Side-chain changes in a nanobody designed against a DUF2325 protein

The target was a DUF2325 domain-containing protein from Bacillota, possibly a single domain of it: MSVVIIGGHDRMVCQYKQICRQHKCKVKVFTQMPSAFNKKIGTPDLVVLFTNTVSHKMVKCAVAEAKNKKIEIVRSHTSSQAALKEILEEKRR

The starting nanobody had this sequence: EVQLVESGGGLVKPGGSLRLSCAASGFTVRDYRMFWFRQAPGKEREFVSAIRPSGITRYADSVKGRFTISRDNAKNSLYLQMNSLRAEDTAVYYCVTFIREGFILNMYWGQGTLVTVSS

The site centred on a target strand, Ile73 to Ser76, which formed backbone hydrogen bonds with the nanobody's CDR3 loop. One flanking target helix presented Val63, Ala66 and Lys67, and another presented Ala83, Ile87 and the acidic Glu86 and Glu90, with Arg93 just beyond. Residues were numbered sequentially along each chain, not by an antibody scheme. All structures and binding outcomes were computational predictions, and none came from an assay.

The first mutant, I104W in CDR3, had a negative predicted effect relative to the starting design. Isoleucine had rested against target Val63, Ile73 and Arg75, and tryptophan kept these contacts while also reaching target Leu49. The bulky ring may have been hard to accommodate, although the contacts alone did not explain the loss.

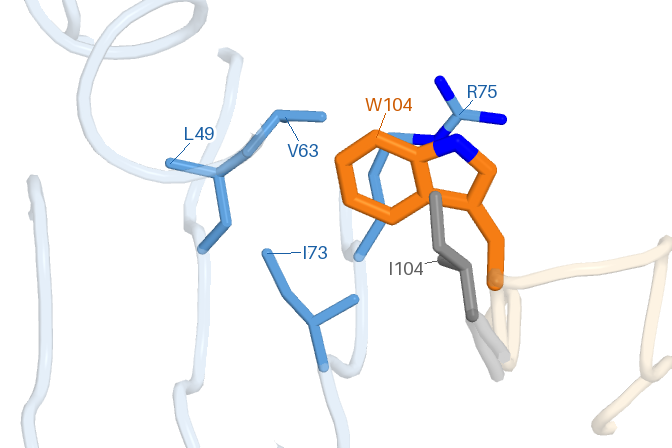
Binder mutation I104W, with the old side chain in gray, the new one in orange, and target Leu49, Val63, Ile73 and Arg75 in blue. Here and below, any dashes link polar atoms that lie close in one sampled model; a bond that most other predictions lack is treated as absent in the text.

For the neighbouring F103V, the predicted effect was also negative. Phenylalanine had lain against target Ala66, Lys67 and Ile73. Valine gained a backbone hydrogen bond with Ile73 but packed only against Lys67, suggesting that a short, branched side chain covered this surface less well than a ring.

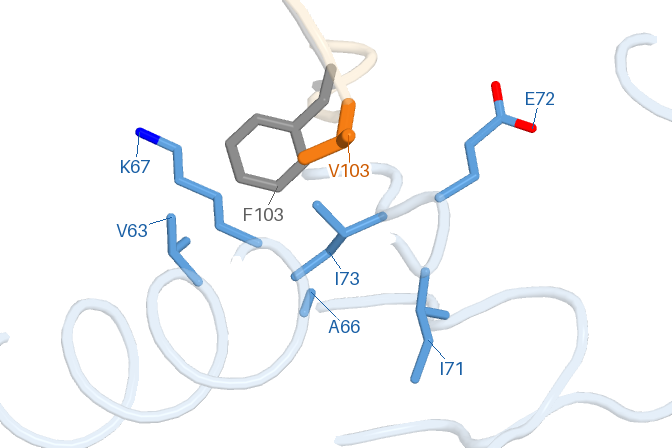
F103V beside target Ala66, Lys67 and Ile73.

Combining R33Y in CDR1 with F103Y gave a negative predicted effect. Binder Tyr103 kept the ring's contacts and added a hydrogen bond to the backbone of target Val63. Binder Arg33 had formed a salt bridge with target Glu90, despite lying near the like charge of target Arg93, whereas its replacement made no stable contact. Losing that bridge was a plausible cost, but neither mutation was tested alone.

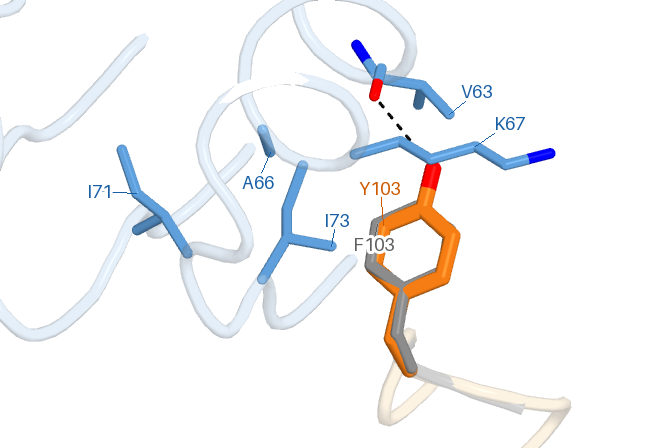
F103Y near target Val63, Ala66, Lys67 and Ile73.

The mutant carrying F103Y and I104T likewise had a negative predicted effect. Tyrosine now hydrogen-bonded to the backbone of target Ala66 and Ile71, and threonine retained the neighbours of isoleucine, while binder Phe35 lost contact with target Glu86. A polar hydroxyl beside the hydrophobic target Val63 and Ile73 may have been unfavourable.

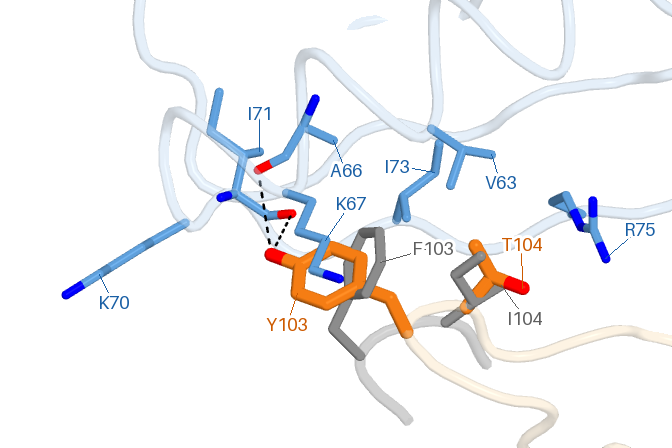
F103Y and I104T with target Val63, Ala66, Ile71, Ile73 and Arg75.

F35R, in CDR1, had a large positive predicted effect and replaced the starting design as the running best. Phenylalanine had simply leaned against target Glu86. Arginine preserved that contact and added salt bridges to target Glu86 and Glu90. The gain most likely came from meeting the acidic face of this helix with a long, positively charged side chain, whose broad tip can engage neighbouring carboxylates.

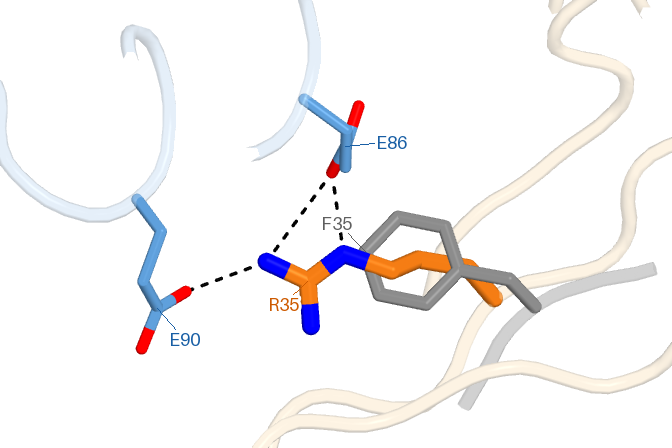
F35R facing target Glu86 and Glu90.

On this new background, F103Y with I104V was predicted to be roughly neutral and was not kept. Tyrosine again bonded to the backbone of target Ala66 and Ile71, and valine maintained the contacts with target Val63, Ile73 and Arg75. A smaller hydrophobic residue thus seemed acceptable at binder position 104, and the added hydrogen bonds brought no net advantage in this pairing.

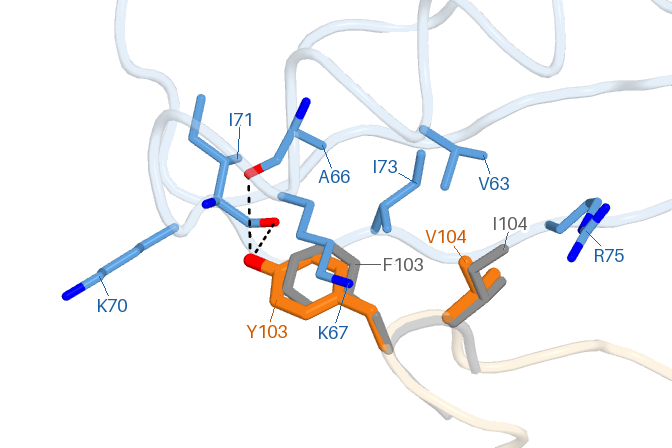
F103Y and I104V among target Val63, Ala66, Ile71, Ile73 and Arg75.

P53R, in CDR2, made little predicted difference and was also set aside. Neither proline nor arginine touched the target consistently, so the extra positive charge apparently had no partner.

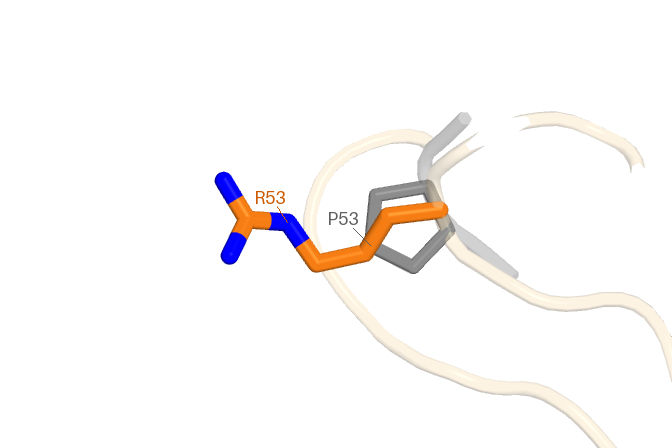
P53R, with no target residue close enough to be drawn.

The predicted effect of F98N together with M107H was strongly negative. In CDR3, Phe98 had contacted target Val74, Glu86, Ile87 and Glu90, while Met107 had bonded through its backbone to target Arg75 and lain against target Ser76, Ala83, Glu86 and Ile87. The mutant could not be placed reliably on the target, leaving its contacts unknown. Polar replacements probably disrupted the hydrophobic packing between strand and helix.

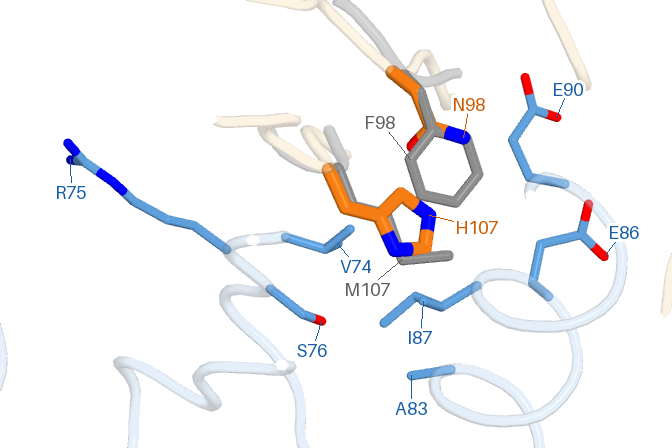
F98N and M107H with target Val74, Ser76, Ala83, Glu86, Ile87 and Glu90.

R58K with L105V had an essentially neutral predicted effect, and the running best was unchanged. Binder Arg58 had only grazed target Glu89, and lysine made no lasting contact. Valine kept leucine's backbone hydrogen bonds to target Ile73 and Arg75 and its contact with target Val74, and also touched target Glu72. The strand pairing therefore did not appear to require leucine.

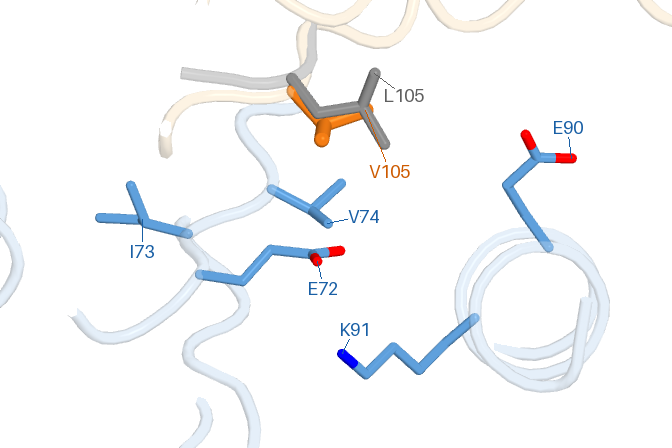
L105V alongside target Glu72, Ile73 and Val74.

I99V with L105K produced a positive predicted effect, and both mutations entered the running best. Binder position 99 made no stable target contact before or after. Lysine preserved the backbone pairing and the contact with target Val74, and added salt bridges to target Glu72 and Glu90. Its hydrocarbon stem could stand in for leucine while its charged tip reached the acids, making L105K the likelier contributor, though it was not isolated.

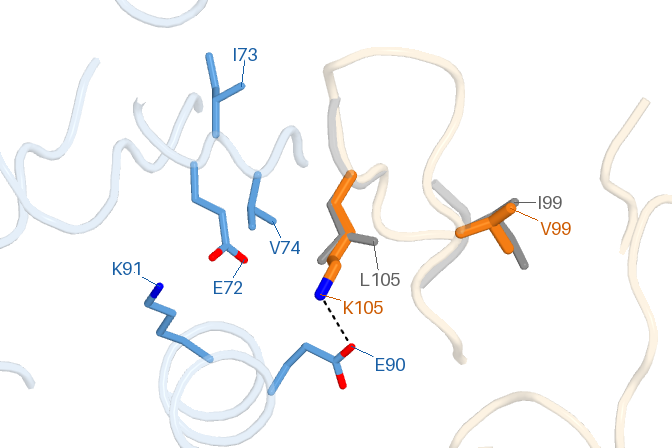
L105K and I99V with target Glu72, Val74 and Glu90.

For R52W with N106W, the predicted effect was large and negative. Binder Arg52 had rested against target Arg93, which tryptophan scarcely reached. Binder Asn106 had hydrogen-bonded to target Arg75, and tryptophan there retained the contact without the bond. Either the missing bond or the added bulk could have contributed.

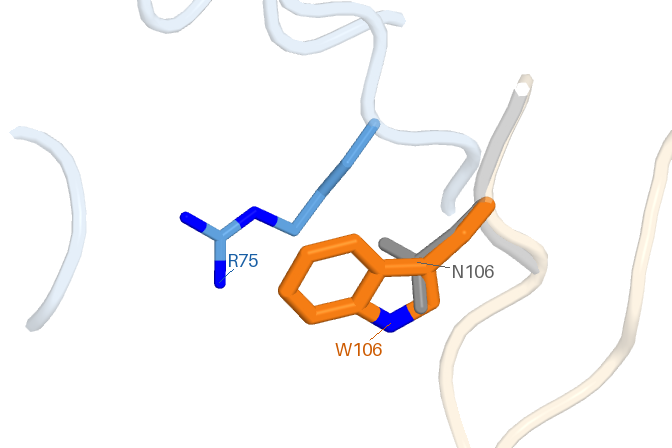
N106W next to target Arg75.

Pairing R30S with the reversion R35F had a strongly negative predicted effect. Binder position 30 had no persistent target contact in either form, whereas restoring Phe35 removed the salt bridges to target Glu86 and Glu90. This mirrored the F35R result and supported the importance of charge at that position.

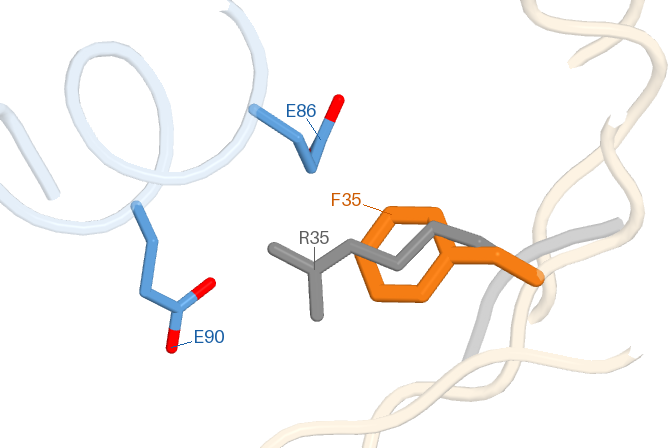
R35F opposite target Glu86 and Glu90.

R52D with F98H was also strongly negative in its predicted effect. Aspartate made no stable target contact in this model, where arginine had touched target Arg93. Histidine stayed against target Ile87 and Glu90 but lost phenylalanine's contacts with target Val74 and Glu86. A smaller, more polar ring may have filled this space poorly, although the pair did not separate the causes.

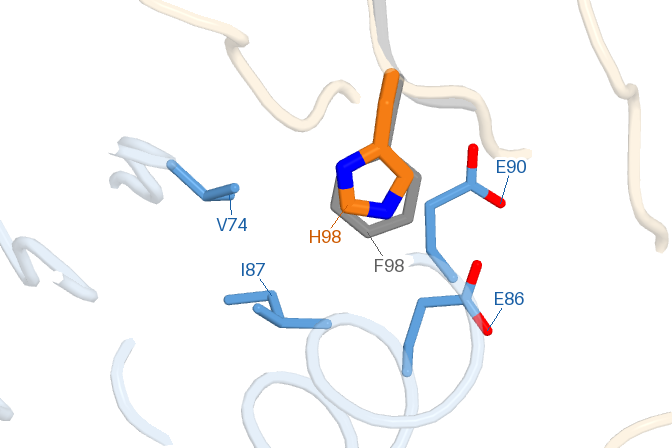
F98H amid target Val74, Glu86, Ile87 and Glu90.

The R100N and M107W mutant showed a large negative predicted effect. Binder position 100 gave up only a marginal contact with target Glu72. Tryptophan kept methionine's side-chain neighbours and hydrogen-bonded to target Ser76, but the backbone bond to target Arg75 disappeared. The large ring may have pushed this end of CDR3 away from the strand, and new contacts made by binder Arg33 did not compensate.

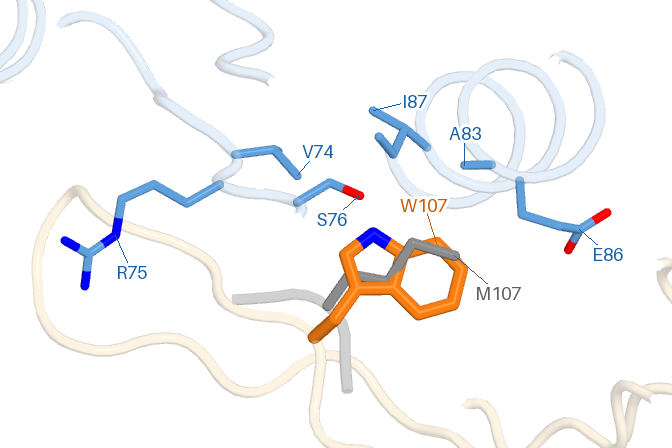
M107W near target Arg75, Ser76, Ala83 and Ile87.

When F98L accompanied F103Y, the predicted effect was negative. Leucine held on to target Val74 and Glu90 but no longer reached target Glu86 or Ile87, while tyrosine again bonded to the backbone of target Ala66 and Ile71. Since F103Y had been tolerated alongside I104V, reduced packing at binder position 98 was the more likely cause.

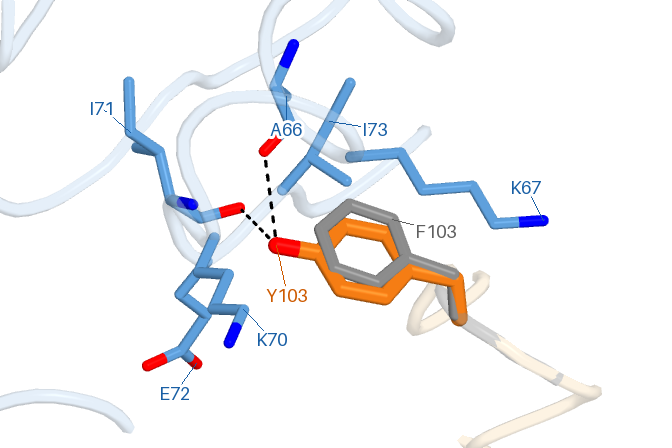
F103Y beside target Ala66, Lys67, Lys70, Ile71 and Ile73.

R33P and R52K together had a strongly negative predicted effect. In the running best, Arg33 formed a salt bridge with target Glu90, bonded to the backbone of target Glu89 and touched target Arg93. Proline only brushed Glu90, and lysine retained little of binder Arg52's contact with Arg93. Besides removing polar interactions, proline may have strained the CDR1 backbone.

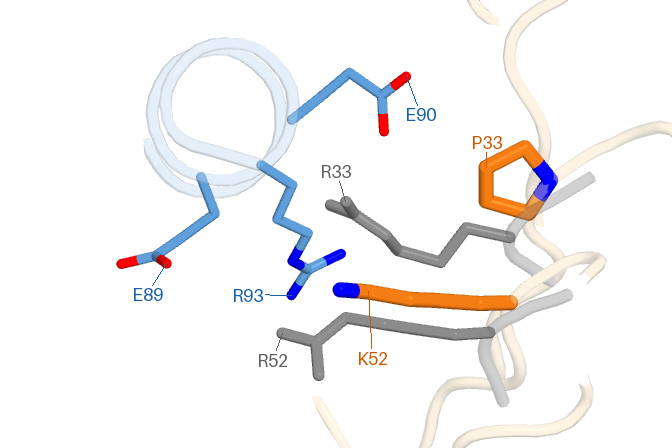
R33P and R52K with target Glu89, Glu90 and Arg93.

F103H with I104A left predicted binding about the same and was not carried forward. Histidine kept contact with target Ala66 and Lys67, lost target Lys70 and Ile73, and bonded to the backbone of target Ala66 and Ile71. Alanine touched only target Arg75, and binder Lys105 lost its bridge to target Glu72. The new hydrogen bonds may have offset these losses, or the lost contacts may have contributed little.

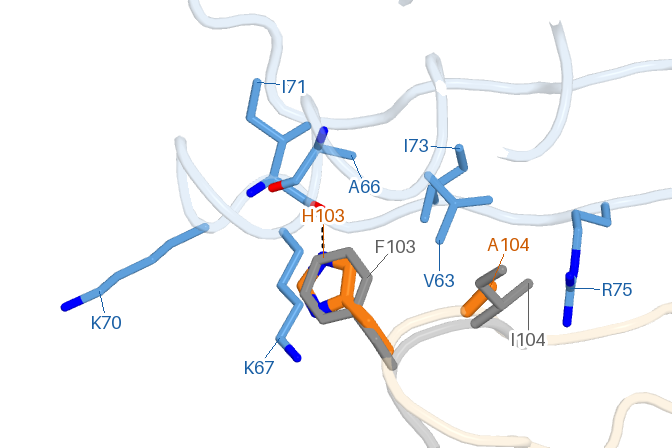
F103H and I104A among target Val63, Ala66, Lys67, Ile71, Ile73 and Arg75.

Introducing R35F with F98L gave a large negative predicted effect. Binder position 35 again lost its salt bridges to target Glu86 and Glu90, and Leu98 touched only Glu90, giving up target Val74, Glu86 and Ile87. Charge pairing and packing on the same helix thus appeared to weaken together.

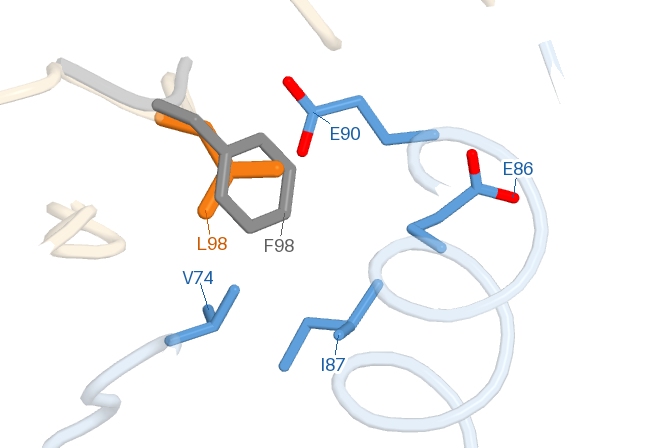
F98L with target Val74, Glu86, Ile87 and Glu90.

For Y32H with R52D, the predicted effect was positive, and this mutant became the running best. Position 32, in CDR1, had no stable target contact with either side chain. Binder Asp52 formed a salt bridge with target Arg93, replacing a contact between like charges. That was a plausible source of the gain, but R52D had formed no such bridge alongside F98H, so any benefit seemed to depend on context, and a role for Y32H could not be excluded.

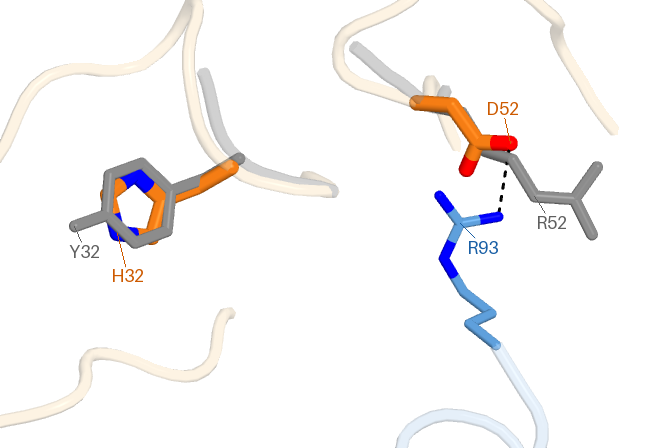
R52D and Y32H with target Arg93.

This mutant was the best design overall. It carried Y32H, F35R, R52D, I99V and L105K, with a large positive predicted effect relative to the start and a confidently modelled interface. Its sequence was: EVQLVESGGGLVKPGGSLRLSCAASGFTVRDHRMRWFRQAPGKEREFVSAIDPSGITRYADSVKGRFTISRDNAKNSLYLQMNSLRAEDTAVYYCVTFVREGFIKNMYWGQGTLVTVSS

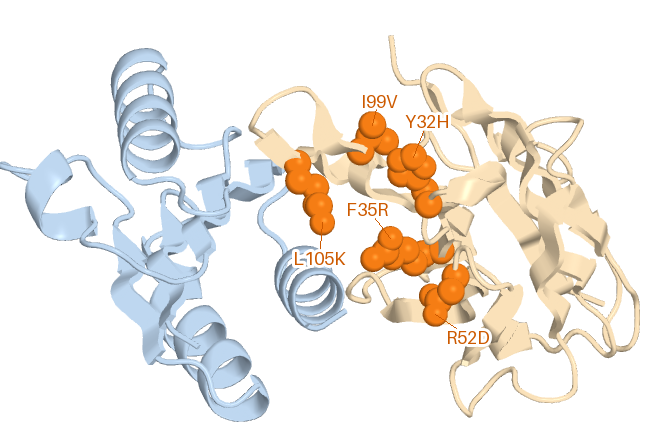
The final complex, with the target in pale blue, the binder in pale orange and the side chains that differ from the start as orange spheres.

Taken together, the predictions favoured a binder that paired its CDR3 backbone with target Ile73 and Arg75, through positions 105 and 107, and complemented the surrounding charges. The clearest preference was for arginine at binder position 35, facing target Glu86 and Glu90. Paired mutations also supported binder Lys105 between target Glu72 and Glu90, Asp52 opposite target Arg93, and retention of the binder's Arg33 and hydrogen-bonding Asn106. Binder Phe98 and Met107 appeared to supply the central hydrophobic packing, while position 103 seemed to prefer a ring and position 104 a small or medium nonpolar side chain. The predictions argued against tryptophan at binder position 104 and, on the evidence of paired mutations, against tryptophan at 106 or 107, smaller or more polar residues at 98, and removal of the positive charges facing the target's acidic helix.